Scientist: How does a small helical protein grip a patch of loops crowded with acidic side chains, with a few arginines and an exposed phenylalanine among them? The target is a pentapeptide repeat domain protein from Acaryochloridaceae, possibly just one domain of it.

The target sequence is: MRLLVYDQSRDHFALNSIHLDRGEAMMTVMNRDDFVAQYASGKRDFAGANLRGIALSEMDLSAVNFQDVYLAGADLESVDLGEANLQGSNLRGADLGGAFLQSANLKGADLRGANLMGADLREAELSDARLAAADYDRNTHFPTGFHPETAKMHLVS

The starting minibinder, 88 residues long, is: MSKKEKMKKLGELNTQLYNLFEEISKREGIKFESKFVHDVGKFIYKFLRKNDFSEEKTRKELRELLKKEFGLSDEIIDEIFEVIKKIF

Computed backbone of the complex, before any changes:
């Protein structure tokens, strides 16, 4: 799919917006209203769902199954994802500022460029997670033994 | 108060509440389960995101909820309230 993305200067950004990984290109993006309706009906397993760019700030999604979910660019500010399964999820550029991620499974998740300022990741599983260029601050809390500088994260003062 | 400023204060609150429970644990010889401490801090954070602690009715409601949901004594709640007052 791409020849429509033609002019390189400004279109480099537009090209990235069209350049979905294969999973995202094969799945319809679920909008917020549809997600909220399904969640309100009792659905808790959204594994593999395409939630790119979705606005879910401040929602209580504790223990939700978000395994392999596409959440790139999502607004997750102050969301409650405590004990959630986020294994293998795509969270590139997501806003997780102030999010509760205590005991969440983030094994293999892609958090590159995410905002994690003020996020609470105590007891989260971060093995194999990618965190380069993610933002954190003095109120971001990490699991024991995790070193944000070694993970190439960006400290925001 | 701006949204950014409130988010910073709520982040600091989360940090300071965790420290408070560690200090109470050392001082009183009480062991708190990690999940309990997380749940209390998360509850207070969510409550204060939507409510104004400067209002007396808000303080009364929060005290009753903390007793009901977590079984916290008035003494511990007083210490929690002192932390909130310092931040807000």
């Amino acid at each position: 799919m791409r020849l429509l993305v033609y002019d390189q200067s400004r279109d480099h950004f537009a090209l990235n917006s069209i350049h979905l990984d294969r999973g995202e290109a094969m799945m319809t993006v679920m909008n917020r209203d549809d997600f909220v309706a399904q969640y309100a009906s009792g659905k808790r397993d959204f594994a593999g769902a395409n939630l790119r760019g979705i606005a879910l700030s401040e929602m209580d999604l504790s223990a939700v199954n978000f395994q392999d979910v596409y959440l790139a660019g999502a607004d997750l500010e102050s969301v409650d994802l405590g004990e959630a399964n986020l294994q293998g999820s795509n969270l590139r550029g997501a806003d997780l500022g102030g999010a509760f991620l205590q005991s969440a499974n983030l094994k293999g998740a892609d958090l590159r460029g995410a905002n994690l300022m003020g996020a609470d990741l105590r007891e989260a599983e971060l093995s194999d997670a990618r965190l380069a260029a993610a933002d954190y601050d003095r109120n971001t809390h990490f699991p024991t033994g995790f070193h944000p500088e070694t993970a190439k994260m960006h400290l925001v003062s | 108060m701006s949204k950014k400023e409130k988010m910073k204060k709520l982040g600091e609150l989360n940090t300071q509440l965790y420290n408070l429970f560690e200090e109470i644990s050392k001082r009183e010889g009480i062991k708190f389960e990690s999940k309990f401490v997380h749940d209390v801090g998360k509850f207070i954070y969510k409550f204060l995101r939507k409510n104004d602690f400067s209002e007396e009715k808000t303080r009364k409601e929060l005290r009753e909820l903390l007793k009901k949901e977590f079984g916290l004594s008035d003494e511990i709640i007083d210490e929690i309230f002192e932390v909130i007052k310092k931040i807000f």

Colleague: The design lays its first two helices against those loops, and each mutant is compared with the running best. All the structures and binding effects here are computed, and would need experiments to confirm them.

Scientist: Tell me what E12K does to affinity for the target.

Colleague: It lowers predicted affinity. E12, on the binder's first helix, forms a salt bridge with the target's R138. The mutant has no reliable pose, but lysine would presumably turn that attraction into repulsion.

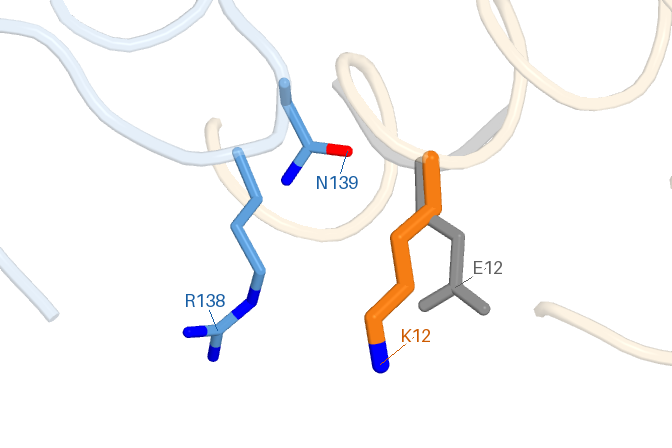
E12K near the target's R138 and N139, with the old side chain gray, the new one orange and target residues blue. Here and below, any dashes link polar atoms that lie close in one sampled model; the discussion ignores those that don't recur across predictions.

Scientist: Choose one label for K8R: beneficial, detrimental or neutral.

Colleague: Neutral, by prediction. K8, also on the first helix, only grazes the target's N139. Arginine puts its positive charge near the target's R138, with no apparent net cost. We keep lysine.

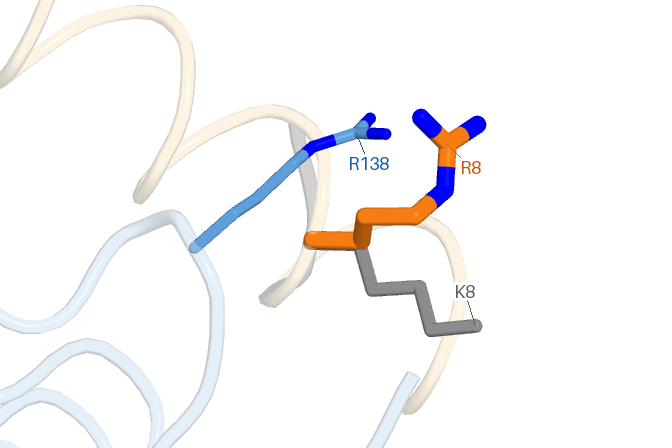
K8R beside the target's R138.

Scientist: I'm tempted to drop R49N from the panel. Would that mean missing a better binder?

Colleague: No, drop it; predicted binding declines. R49, on the second helix, lies against the target's E58, forms a salt bridge with it and hydrogen-bonds to the backbone of S78. The mutant's placement is uncertain, but asparagine probably lacks the reach and charge for that role.

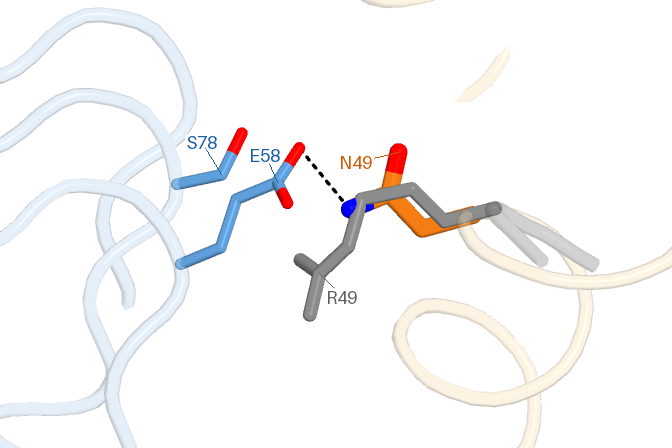
R49N with the target's E58 and S78.

Scientist: What does K42I do to affinity?

Colleague: It lowers it sharply in the prediction. K42, in the middle of the second helix, rests against the target's D80 and F100 and pairs its charge with D80. Lysine offers both a greasy stem and a charged tip. Isoleucine offers only the greasy part, which may be why no convincing complex emerges.

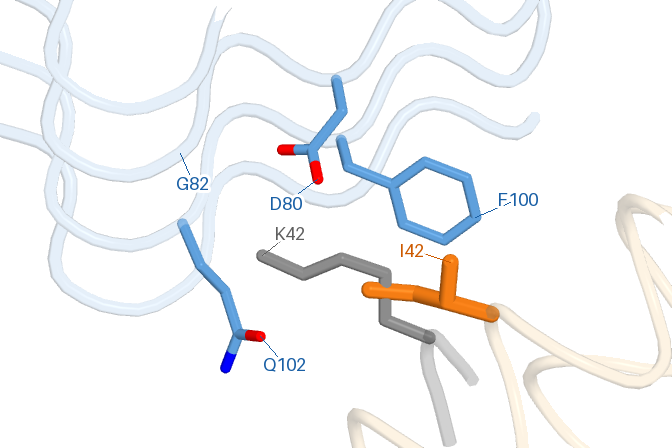
K42I among the target's D80, G82, F100 and Q102.

Scientist: Which label fits K46S?

Colleague: Detrimental, and strongly so in the model. K46 sits one helical turn beyond K42, also touching the target's D80 and forming a salt bridge with it. The mutant cannot be placed with confidence. Serine is short and uncharged, so I infer that one lysine is not enough for this acidic spot.

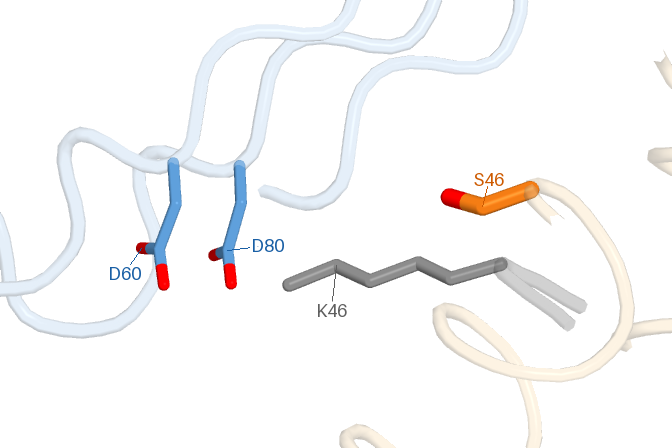
K46S with the target's D60 and D80.

Scientist: Would dropping S34Y mean missing a better binder?

Colleague: No, it is expected to bind less well. S34, early in the second helix, hydrogen-bonds to the target's E123. Tyrosine also has a hydroxyl, but carries it at the far end of a bulky ring. That may spoil a close fit, though there is no dependable pose to show it.

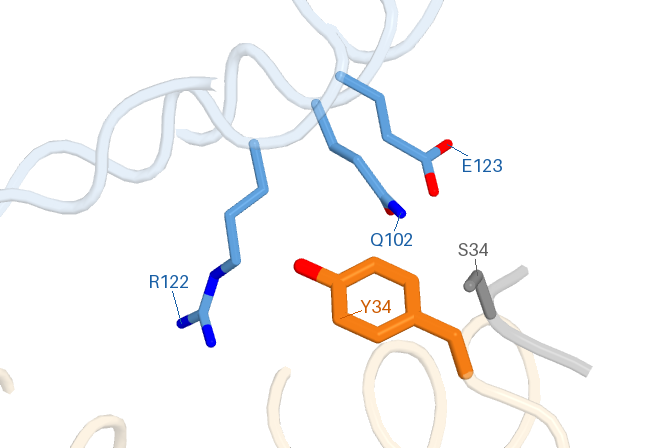
S34Y near the target's Q102, R122 and E123.

Scientist: Tell me what R49E does to affinity.

Colleague: It causes a large predicted fall, with no settled pose. Where the binder's arginine pairs with the target's E58, glutamate would set acid against acid. This fares worse than asparagine, suggesting that losing the arginine costs something and reversing its charge costs more.

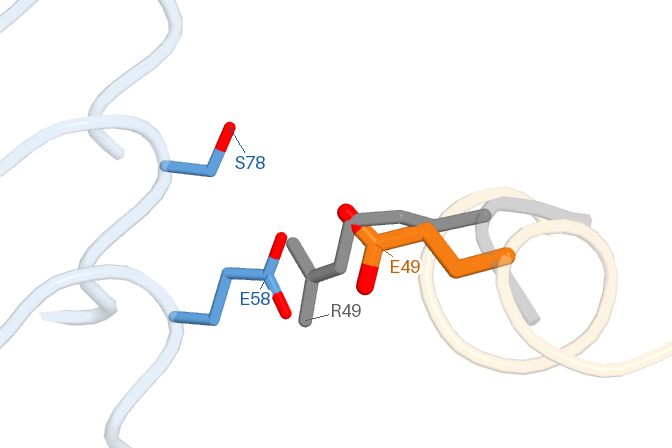
R49E overlaid on the earlier design's pose, with the target's E58 and S78.

Scientist: Is H38D beneficial, detrimental or neutral?

Colleague: Very detrimental, as computed. H38, on the second helix, lays its ring against the target's Q102 and R122. Aspartate might seem a good partner for arginine, yet the mutant finds no credible pose. It probably gives up the ring's surface while bringing negative charge close to the target's E123.

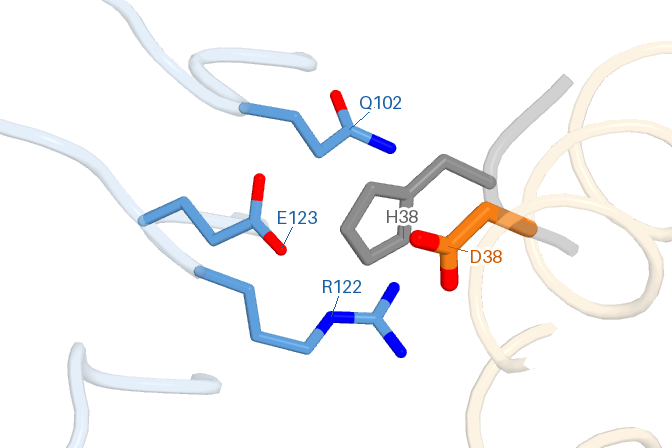
H38D with the target's Q102, R122 and E123.

Scientist: I'm tempted to leave out K42Y. Would I miss a better binder?

Colleague: No, modelled binding falls steeply. Tyrosine could in principle stack on the target's F100, but it cannot replace lysine's salt bridge with D80. As with isoleucine, the pose is unresolved and the missing charge is a likely cause.

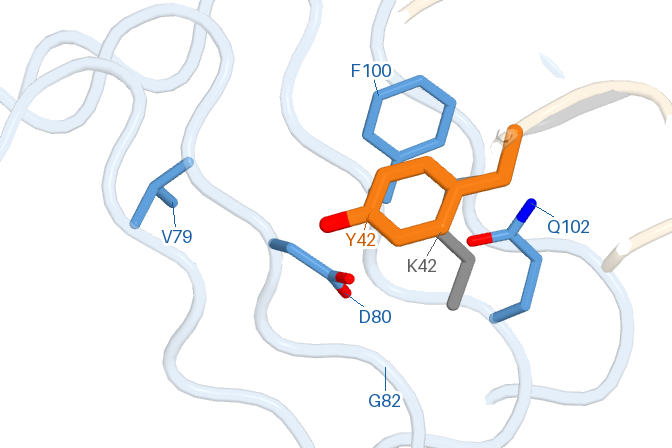
K42Y overlaid on the earlier design's pose, with the target's V79, D80, G82, F100 and Q102.

Scientist: What happens to affinity with Y18E?

Colleague: It goes down in the prediction. Y18, on the first helix, leans on the target's R122. An aromatic face suits arginine's flat charged group, and glutamate may be unable to make up for that contact. No trustworthy pose is available to check this.

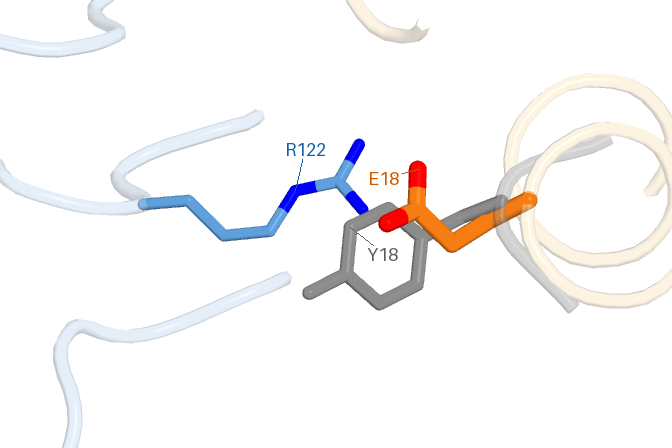
Y18E beside the target's R122.

Scientist: Choose a label for H38F.

Colleague: Beneficial, by prediction. Phenylalanine keeps histidine's contacts with the target's Q102 and R122 and also reaches E123. A slightly larger, less polar ring plausibly covers those side chains better, which fits the poor showing of aspartate. Elsewhere, the binder's K8 comes near the like-charged R138 of the target. H38F becomes the running best.

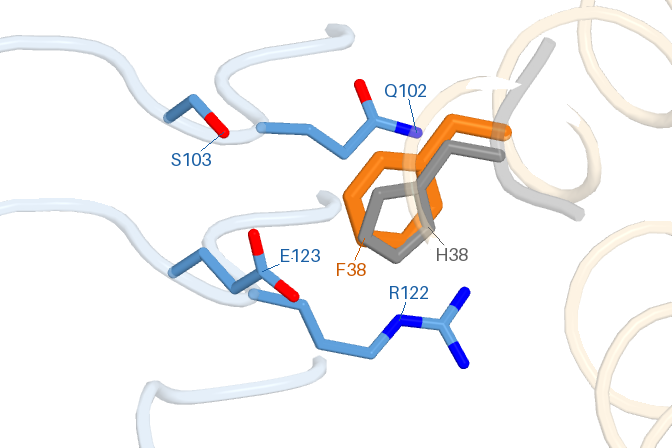
H38F among the target's Q102, S103, R122 and E123.

Scientist: If I drop L65K, do I miss a better binder?

Colleague: No, it is predicted to bind about the same. Position 65 is on the third helix, where neither leucine nor lysine makes lasting contact with the target. The binder's K8 is no longer close to the target's R138, with no evident benefit. Leucine stays.

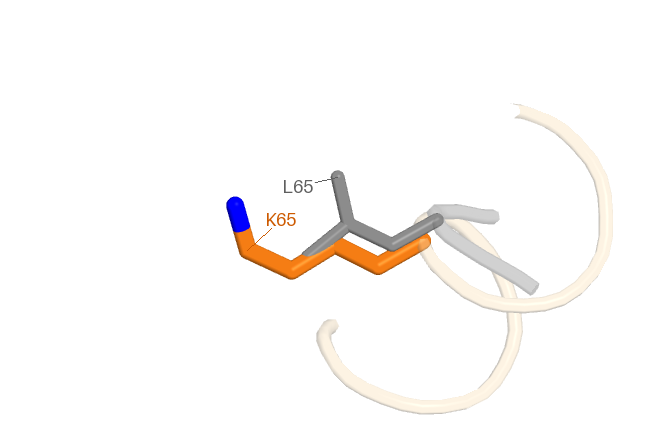
L65K, with no target residue close enough to be drawn.

Scientist: Tell me what Y45L does to affinity.

Colleague: It raises predicted affinity. In the running best, Y45 on the second helix touches the target's F100 and hydrogen-bonds to S78. Leucine gives up that bond but stays against F100, and the binder's K46 now touches F100 too. A smaller nonpolar group may let the helix settle better around that ring. Y45L joins H38F in the running best.

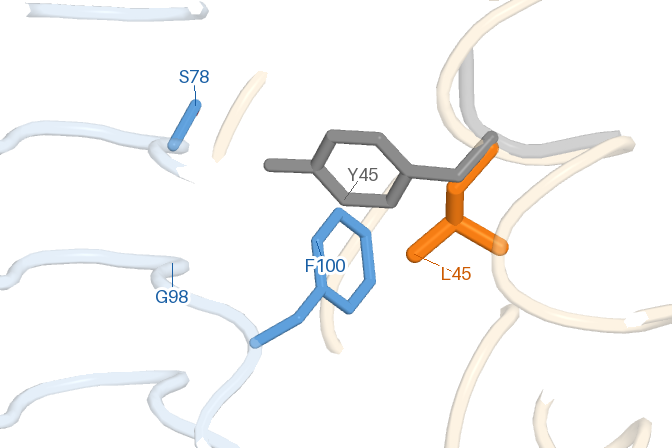
Y45L with the target's S78, G98 and F100.

Scientist: Beneficial, detrimental or neutral for K50H?

Colleague: Neutral in the model. K50, late in the second helix, has no consistent partner on the target. Histidine gains a hydrogen bond to the target's E58, but such a bond at an exposed edge may be worth little more than one to water. The edit is not carried forward.

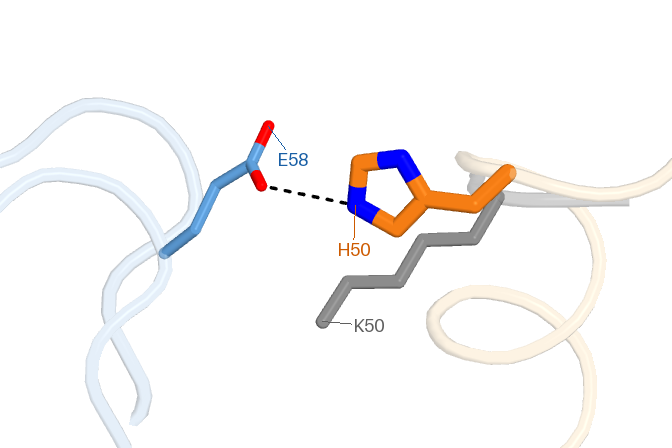
K50H beside the target's E58.

Scientist: I'm tempted to drop G11S. Would that mean missing a better binder?

Colleague: Yes, keep it; it is predicted to bind better. G11, on the first helix, hardly reaches the target's N139, whereas serine rests against it. The binder's E12 also gains a hydrogen bond to N139, while K46 loses its contact with the target's F100. Serine seems to fill a small gap, and generally suits a helix better than glycine. The running best now carries G11S, H38F and Y45L.

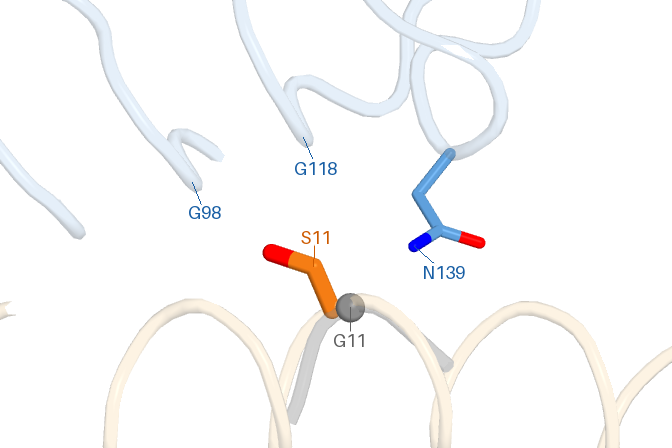
G11S near the target's G98, G118 and N139.

Scientist: What does Y18E do to affinity on this background?

Colleague: It lowers predicted affinity sharply. Glutamate keeps tyrosine's contact with the target's R122, adds a salt bridge to it and hydrogen-bonds to H141. Elsewhere, the binder's E12 loses its hydrogen bond to the target's N139, and K46 regains F100. These contacts do not explain so large a decline. Perhaps the ring is worth more than a charge pair that must shed water to form. Tyrosine stays.

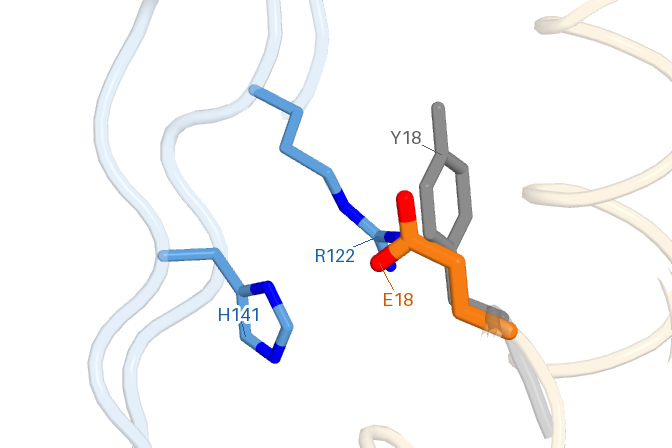
Y18E with the target's R122 and H141.

Scientist: Which label would you give K42F?

Colleague: Strongly detrimental, as predicted, and without a believable pose. Phenylalanine might match the target's F100, but it has nothing to offer D80, which lysine both touches and pairs with. Isoleucine, tyrosine and phenylalanine all lack that charge, and all fare badly.

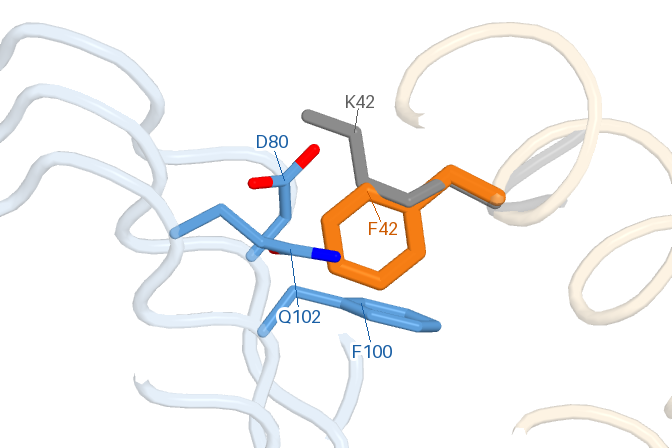
K42F overlaid on the earlier design's pose, with the target's D80, F100 and Q102.

Scientist: Which design comes out best overall?

Colleague: The one with G11S, H38F and Y45L. It is predicted to bind far better than the starting design, and its interface is modelled with confidence.

Its sequence is: MSKKEKMKKLSELNTQLYNLFEEISKREGIKFESKFVFDVGKFILKFLRKNDFSEEKTRKELRELLKKEFGLSDEIIDEIFEVIKKIF

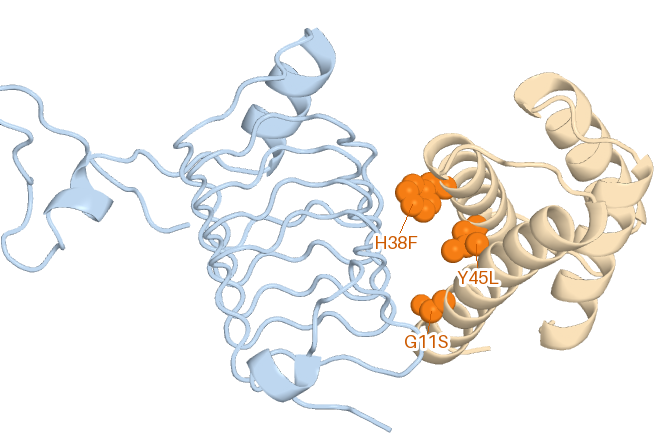
The final complex, with the target pale blue, the binder pale orange and the side chains that differ from the start as orange spheres.

Scientist: So what does this target want from a binder?

Colleague: The predictions favor long, positive side chains along the second helix. In the final model, the binder's K42 pairs with the target's D80, and K46 with both D60 and D80. R49 still lies against the target's E58, though without its original salt bridge. Beside these charges, nonpolar contact is favored: F38 against the target's Q102, R122 and E123, and L45 against F100. The small S34 supplies a hydrogen bond to the target's E123.

On the first helix, the predictions favor acidic E12 facing the target's R138, serine at 11 against N139, and the ring of Y18 on R122. The binder's K3, M7, N14, T15 and K35 also make contacts, but no mutant tests them.

The predictions argue against reversing the charge at binder positions 12 or 49, shortening 46 or 49 to a neutral residue, making 42 hydrophobic or putting a bulky ring at 34. They also disfavor trading the rings at 18 and 38 for acids, even with a target arginine next door.